# A nanobody against the helical surface of a CarD-like protein

A leucine, last but one in the chain, stood at the tip of the final helix of the target, the CarD-like protein from Erysipelotrichaceae. The starting nanobody surrounded it with aromatic side chains, while CDR2 lay along the same helix and CDR3 reached neighbouring ones.

Target sequence: MISLYKVKDIVVYRRDVCRITGKKRSDFTGEQCYILEPYFPTSGSVSIQVPVSNKAGHIRDLITKEEINQLIIDTPDLETLESKPANMKSQYASLLKGNDISELVRIIKTSYGRNQERLEQHKKLASIDDEYLQIAEKYLYEELSVVLDLSIEDTKEYFEKEVAKLSLE

Starting nanobody: EVQLVESGGRLVRTGGSLRLSCAASGSTEAFDYFGWFRQAPGKEREVVALIGPDSGTEWHADFVKGRFTISRDNAKNTVYLQMNSLKPEDTAVYYCAAGKVFSKNHYWGQGTQVTVSS

The two are predicted to dock like this:
């Protein structure tokens, strides 16, 4: 069976950048599976088995450089979430469930805006905003960093600088 | 409320140097980026340089690379534009701007005139 991806290919699985390290037939289903390892492993990271068929659609290609440029151009006009304290977690979680990278930017914009409002009111930052900001930035900048061949930190600075040029105009 | 006040614009000869300053008052912790913009007569305003909160976050437009340098002094809440090798094409009103990277709330100074003579 010829599969779409090969061993050593870099893909995105449920927003996480992974490397395909092998293929294996499942003991339970008999289906051919990719073996995925996180590209940016942390303590407790485990390999993942995903059917080659990708029927659930959880595996996709890395974003292209052209798509990164378009994301930057679109960012100033991306709509933030409504600031409703009772359901911010639900709204953030809903955006994370999707596969659209622009939804990560919407989380980031929303959290930045809510943080600024709280600082202007001399309030502590909300822990829910910080939690989801960290998650969204991790997914966004990890994927972009692989494509741009930059460190995570340099990728964040690049993205923010390019967006700032458009936002200040 | 944040206020930005530019200073240092004046008449200089071609090849000369000039340093612009932008003094920020108010809550400067609310800003990620400062920028210098310029507008020549009959032209649209254009970005000259940007600077972020950390060292190494400077960006300069291609038409000023190697000649202009943006910097900031956080202790004085002041942003600078060092302008070297000035050309008549650099004649413009220079504006300081500040904002957050993902916010549409921007602050602008009143501008300072730079004139470069032959």
């Amino acid at each position: 069976m010829i599969s779409l991806y090969k061993v050593k290919d870099i893909v995105v699985y449920r927003r996480d950048v992974c490397r395909i390290t092998g293929k294996k037939r499942s003991d339970f289903t008999g289906e051919q599976c990719y073996i995925l390892e996180p590209y940016f492993p942390t303590s407790g990271s485990v390999s993942i088995q995903v059917p080659v068929s990708n029927k659930a659609g959880h595996i996709r290609d890395l974003i292209t450089k052209e798509e990164i440029n378009q994301l930057i151009i679109d960012t100033p006009d991306l709509e933030t979430l409504e600031s409703k304290p009772a359901n911010m977690k639900s709204q953030y979680a809903s955006l994370l469930k999707g596969n659209d990278i622009s939804e990560l930017v919407r989380i980031i914009k929303t959290s930045y805006g809510r943080n600024q409002e709280r600082l202007e009111q001399h309030k502590k930052l909300a822990s829910i905003d910080d939690e989801y900001l960290q998650i969204a930035e991790k997914y966004l900048y990890e994927e972009l960093s692989v494509v741009l061949d930059l460190s995570i930190e340099d990728t964040k600075e690049y993205f923010e600088k390019e967006v700032a040029k458009l936002s200040l105009e | 409320e944040v206020q930005l006040v530019e200073s240092g614009g004046r008449l200089v000869r071609t090849g000369g140097s000039l340093r612009l300053s932008c003094a920020a008052s108010g809550s400067t912790e609310a800003f990620d980026y400062f920028g210098w913009f310029r507008q020549a007569p009959g032209k649209e305003r254009e970005v000259v340089a940007l600077i972020g909160p950390d060292s190494g976050t400077e960006w300069h437009a291609d038409f000023v690379k190697g000649r202009f340098t943006i910097s900031r002094d956080n202790a004085k809440n002041t942003v600078y534009l060092q302008m070297n090798s000035l050309k008549p094409e650099d004649t413009a009103v220079y504006y300081c701007a500040a904002g957050k990277v993902f916010s549409k709330n921007h602050y602008w100074g009143q501008g300072t005139q730079v004139t470069v003579s032959s």

Both the structures and the binding outcomes were computed, and neither was measured. Residues are numbered sequentially along each chain, without an antibody numbering scheme.

## 1. T57→F

The first edit put phenylalanine in place of the binder's T57, a CDR2 residue resting against target E157. The variant ranked worse than the starting design, which remained the baseline. The complex could not be modelled reliably, so no contacts explained the loss.

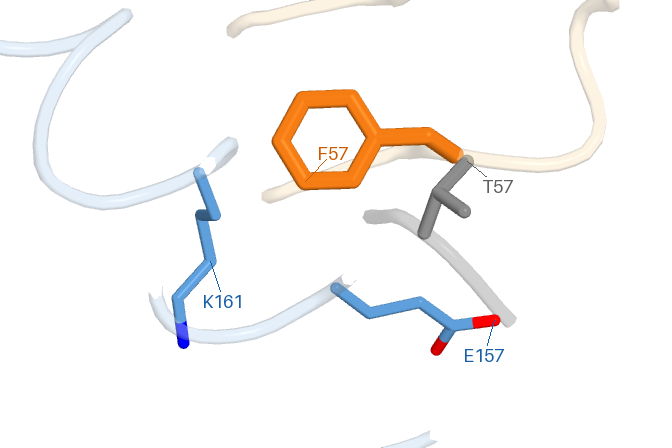
T57→F near target E157 and K161, with the old side chain gray, the new one orange and target residues blue. These views use one predicted model apiece and draw its polar contacts as dashes; the text follows the consensus of the predictions, so the two can differ.

## 2. Y33→F

Y33 of CDR1 lay against target A164 and L168, and this edit removed only its hydroxyl. Predicted affinity decreased. The variant's placement was uncertain, so although the hydroxyl appeared to matter, its role stayed unresolved.

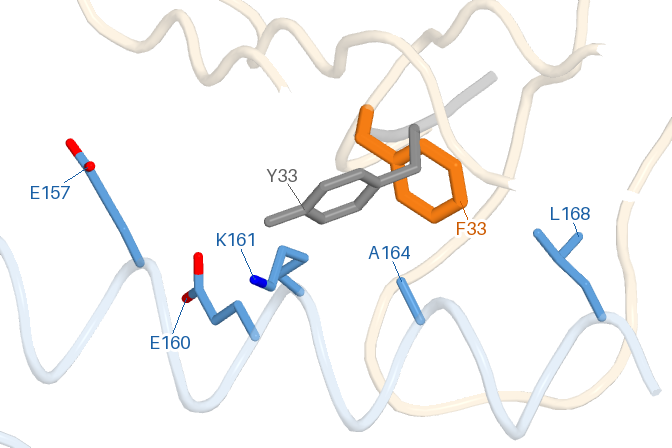
Y33→F with target E157, E160, K161, A164 and L168.

## 3. G52→F

G52 in CDR2, which had no lasting contact with the target, became phenylalanine. Predicted affinity increased greatly, and the variant became the baseline.

The ring settled against target E160 and K161, probably filling vacant space over the hydrocarbon stems of these charged side chains. Elsewhere, binder T57 gained a hydrogen bond to target E157, binder K104 reached target P76, and framework V47 replaced F37 against target L168. The binder's L50 and F102 lost their packing against target K165 and V163, respectively.

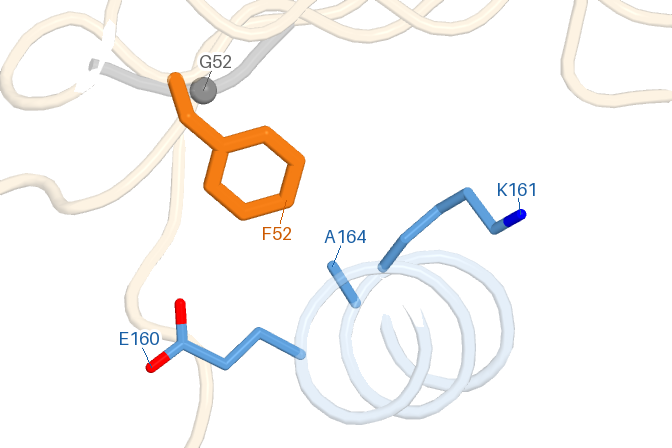
G52→F with target E160, K161 and A164.

## 4. T57→F

With F52 in place, the binder's T57, now both touching and hydrogen-bonding to target E157, was again changed to phenylalanine. The variant came out ahead in the prediction and was carried forward. F57 gave up the hydrogen bond but spanned target E157 and K161, one helical turn apart. Since the same edit had ranked worse before, F52 may have positioned the loop to accommodate a second ring.

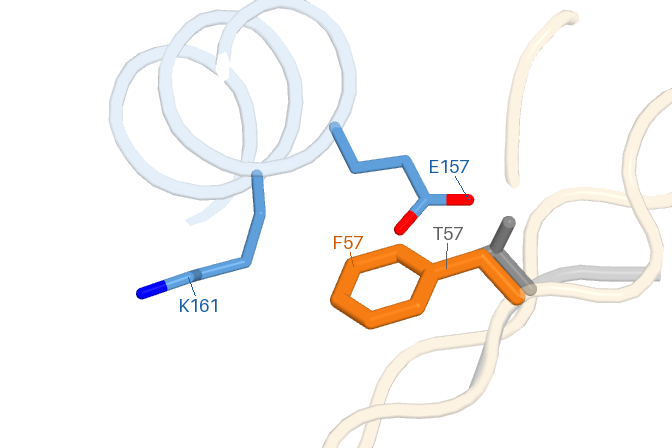
T57→F in the F52 background, with target E157 and K161.

## 5. L50→N

Asparagine replaced L50 of CDR2, which only grazed target K161, A164, K165 and L168. This ranked far worse than the baseline, and no dependable binding geometry emerged. The leucine may have supported neighbouring binder side chains in a nonpolar environment ill suited to an amide.

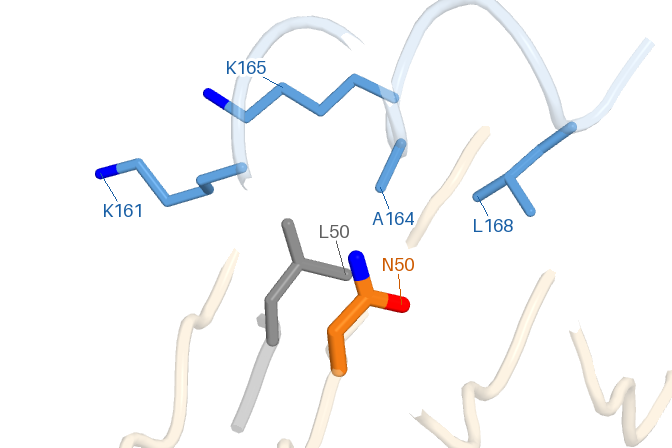
L50→N with target K161, A164, K165 and L168.

## 6. K104→Y

K104 in CDR3 lay against target P76 and formed a salt bridge with D77. Its replacement by tyrosine was predicted to be harmful. Y104 found no stable partner, and framework R45 lost its contacts with target L168 and E169. Removing the positive charge opposite the aspartate was the likeliest cause.

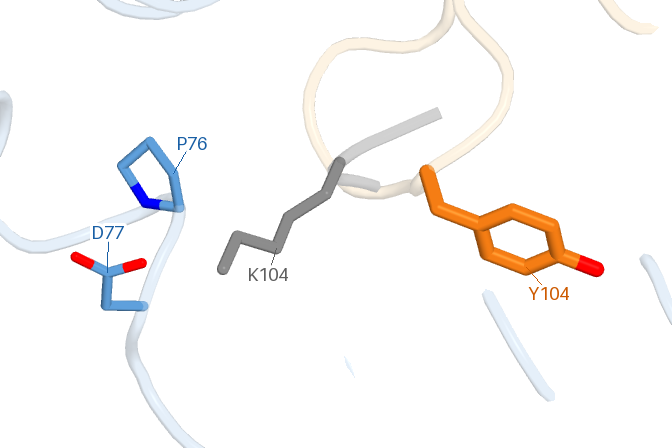
K104→Y with target P76 and D77.

## 7. F57→R

The binder's F57, lying across target E157 and K161, was exchanged for arginine. The variant came out behind in the prediction. R57 formed salt bridges with target D154 and E157 but no longer covered K161, and binder K104 slipped off target P76. Exposed ion pairs compete with water, and these apparently did not repay the loss of the ring.

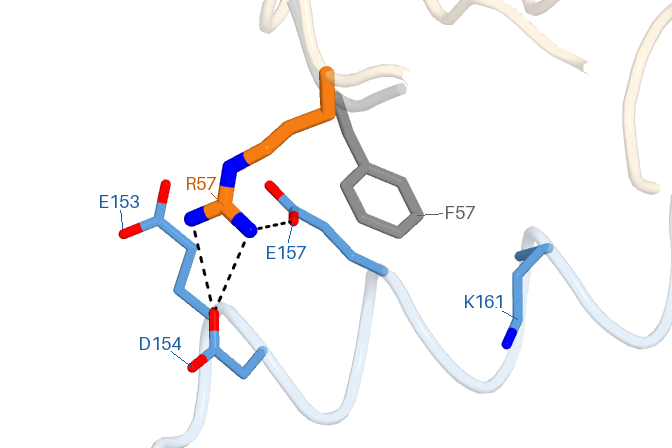
F57→R with target E153, D154, E157 and K161.

## 8. F102→I

Isoleucine was substituted for F102 of CDR3, which nestled among target T75, I108, K109, Y112 and F159. Predicted affinity decreased. I102 retained only I108 and K109 as target partners, adding a backbone hydrogen bond to the latter. The smaller, branched side chain probably left the pocket underfilled.

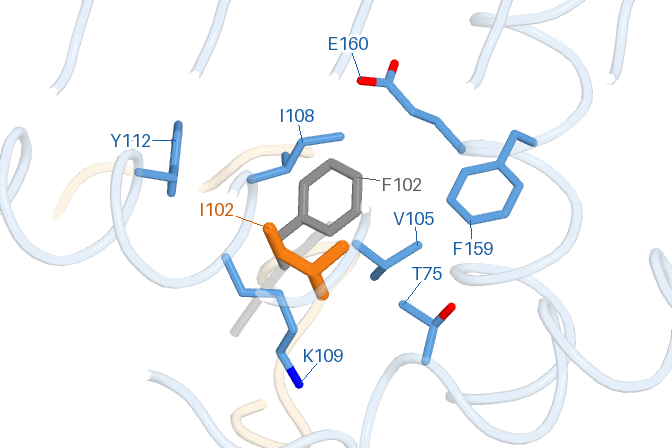
F102→I with target residues including T75, I108, K109, Y112 and F159.

## 9. L50→D

The binder's L50, in glancing contact with target K161, A164, K165 and L168, next became aspartate. The edit was predicted to be very harmful, and the binder could not be placed with confidence. Nearby target lysines evidently offered no rescue. As with asparagine, the result suggested a need for a hydrophobic residue here.

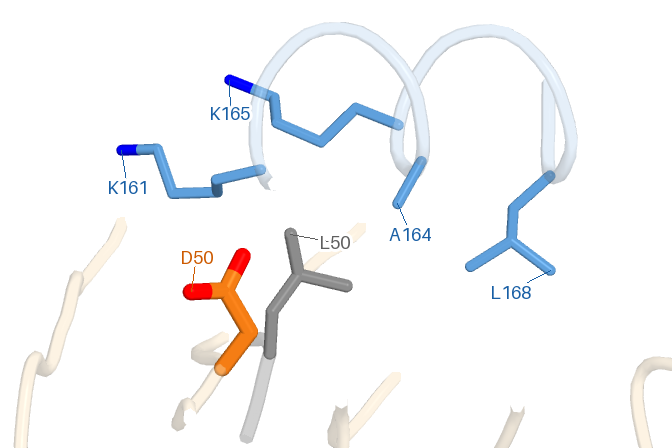
L50→D with target K161, A164, K165 and L168.

## 10. S55→D

S55 of CDR2, which just brushed target E157, was changed to aspartate. Predicted affinity decreased sharply. D55 made a salt bridge with target K161 but also sat close to the negatively charged E157. Binder F52 lost target E160 and binder R45 lost the target's tail, although binder F102 gained target E160 and V163. Repulsion and disturbed packing plausibly outweighed the gains.

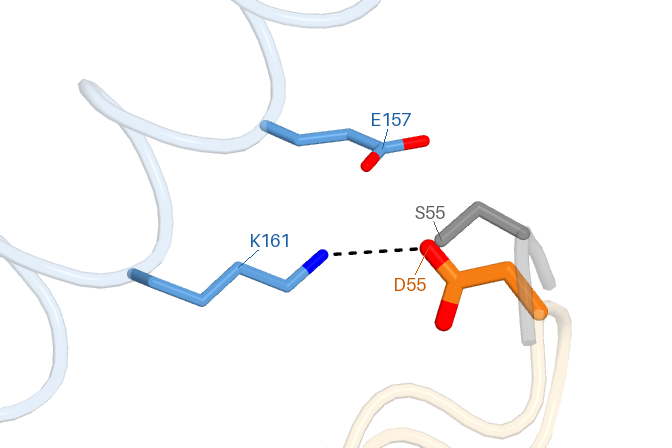
S55→D with target E157 and K161.

## 11. F57→S

Serine took the place of the binder's F57, removing the ring that covered target E157 and K161. The variant ranked worse. Both S57 and the backbone of binder E58 hydrogen-bonded to target K161. As with arginine, polar contacts seemed a poor exchange for broad nonpolar packing.

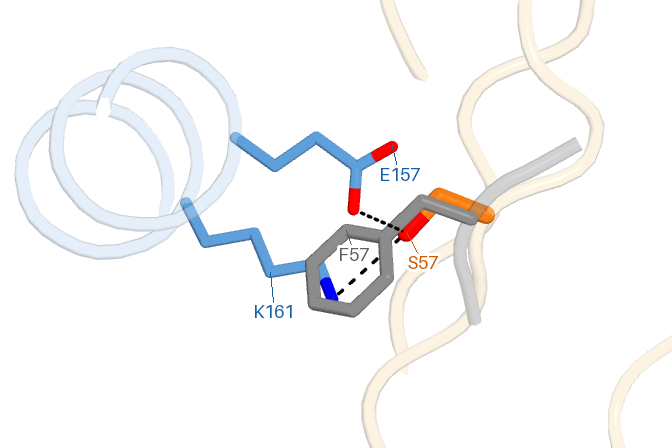
F57→S with target E157 and K161.

## 12. F52→W

The binder's F52, seated on target E160 and K161, was enlarged to tryptophan. This variant came out far behind in the prediction. W52 kept both partners, added target A164 and hydrogen-bonded to E160, so its own contacts did not explain the result. Farther away, binder R45 and A97 lost contact with the target's tail while binder H106 gained it, suggesting that the larger ring shifted the binder's seating.

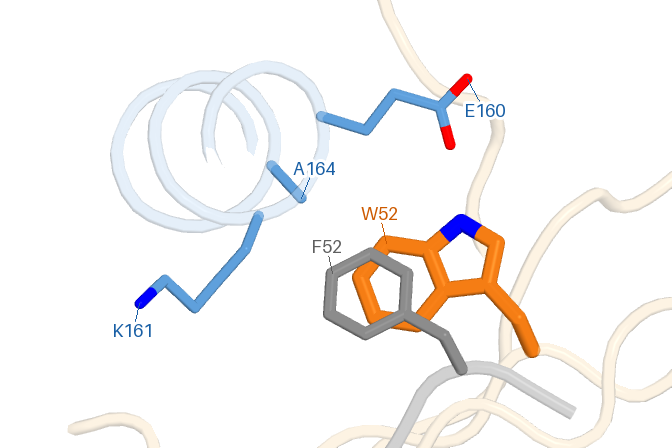
F52→W with target E160, K161 and A164.

## 13. E29→D

E29 in CDR1, which had no persistent target contact, was shortened to aspartate. The edit was predicted to be harmless but no real help, and the baseline stayed as it was. D29 also remained unengaged, consistent with a conservative change outside the interface.

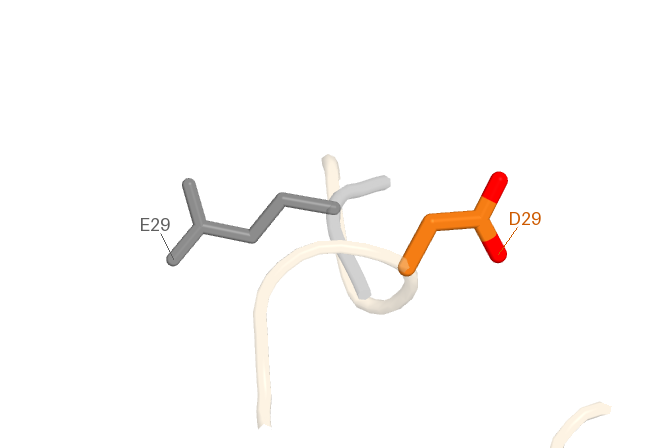
E29→D, with the old binder overlaid on the new pose and no target residue near enough to draw.

## 14. V101→L

V101 of CDR3, touching target E160 and V163, was lengthened to leucine. Predicted affinity increased, and the edit joined the baseline.

L101 kept target E160, traded V163 for Y112 and made a backbone hydrogen bond to Q116. In CDR1, A30 now met target Q116 and E120, and D32 hydrogen-bonded to that glutamine, while framework R45 lost target E169. The longer side chain probably bridged the two helices better and helped bring CDR1 into contact.

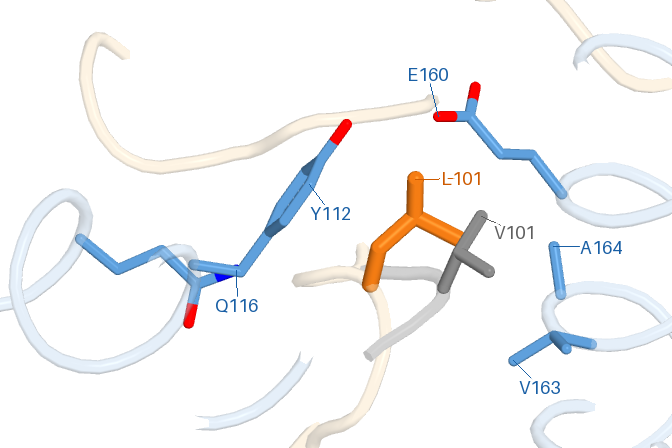
V101→L with target Y112, Q116, E160, V163 and A164.

## 15. G99→A

G99 of CDR3, without a steady partner on the target, received a methyl group. The variant ranked far worse and was dropped. A99 merely skimmed target L168, while framework R45 lost its hydrogen bond to that residue's backbone and framework V47 lost its packing there. The methyl may have crowded the leucine or disfavoured a loop conformation open to glycine.

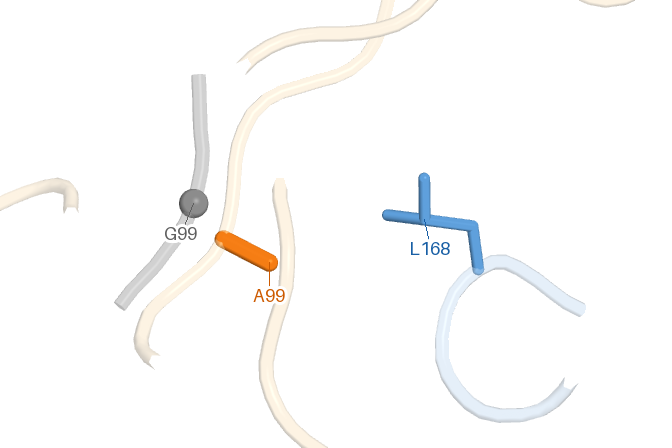
G99→A with target L168.

## The final design and the target's preferences

The best design was variant 14, carrying G52→F + T57→F + V101→L. It ranked far better than the start, and its interface was modelled with confidence.

Final nanobody: EVQLVESGGRLVRTGGSLRLSCAASGSTEAFDYFGWFRQAPGKEREVVALIFPDSGFEWHADFVKGRFTISRDNAKNTVYLQMNSLKPEDTAVYYCAAGKLFSKNHYWGQGTQVTVSS

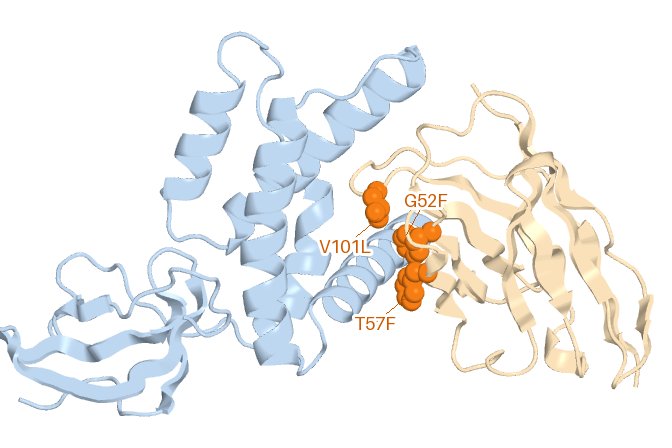
The final complex, with the target pale blue, the binder pale orange and the side chains changed from the start as orange spheres.

Along the charged stretch formed by target E157, E160 and K161, the predictions favoured nonpolar cover: phenylalanine at binder position 52 and, once that was present, at 57. In CDR3 they favoured leucine at 101 between the helices, phenylalanine at 102 in the pocket beside target Y112, and lysine at 104 opposite target D77. Around target L168, the preferred arrangement kept the binder's Y33, hydrophobic L50 and compact G99, with framework R45 and V47 in contact.

The predictions argued against polar residues at binder positions 50 and 57, an acid at 55, and extra bulk beyond phenylalanine at 52 or glycine at 99. On this surface, they preferred well-fitted nonpolar side chains to new salt bridges or hydrogen bonds gained at the expense of packing.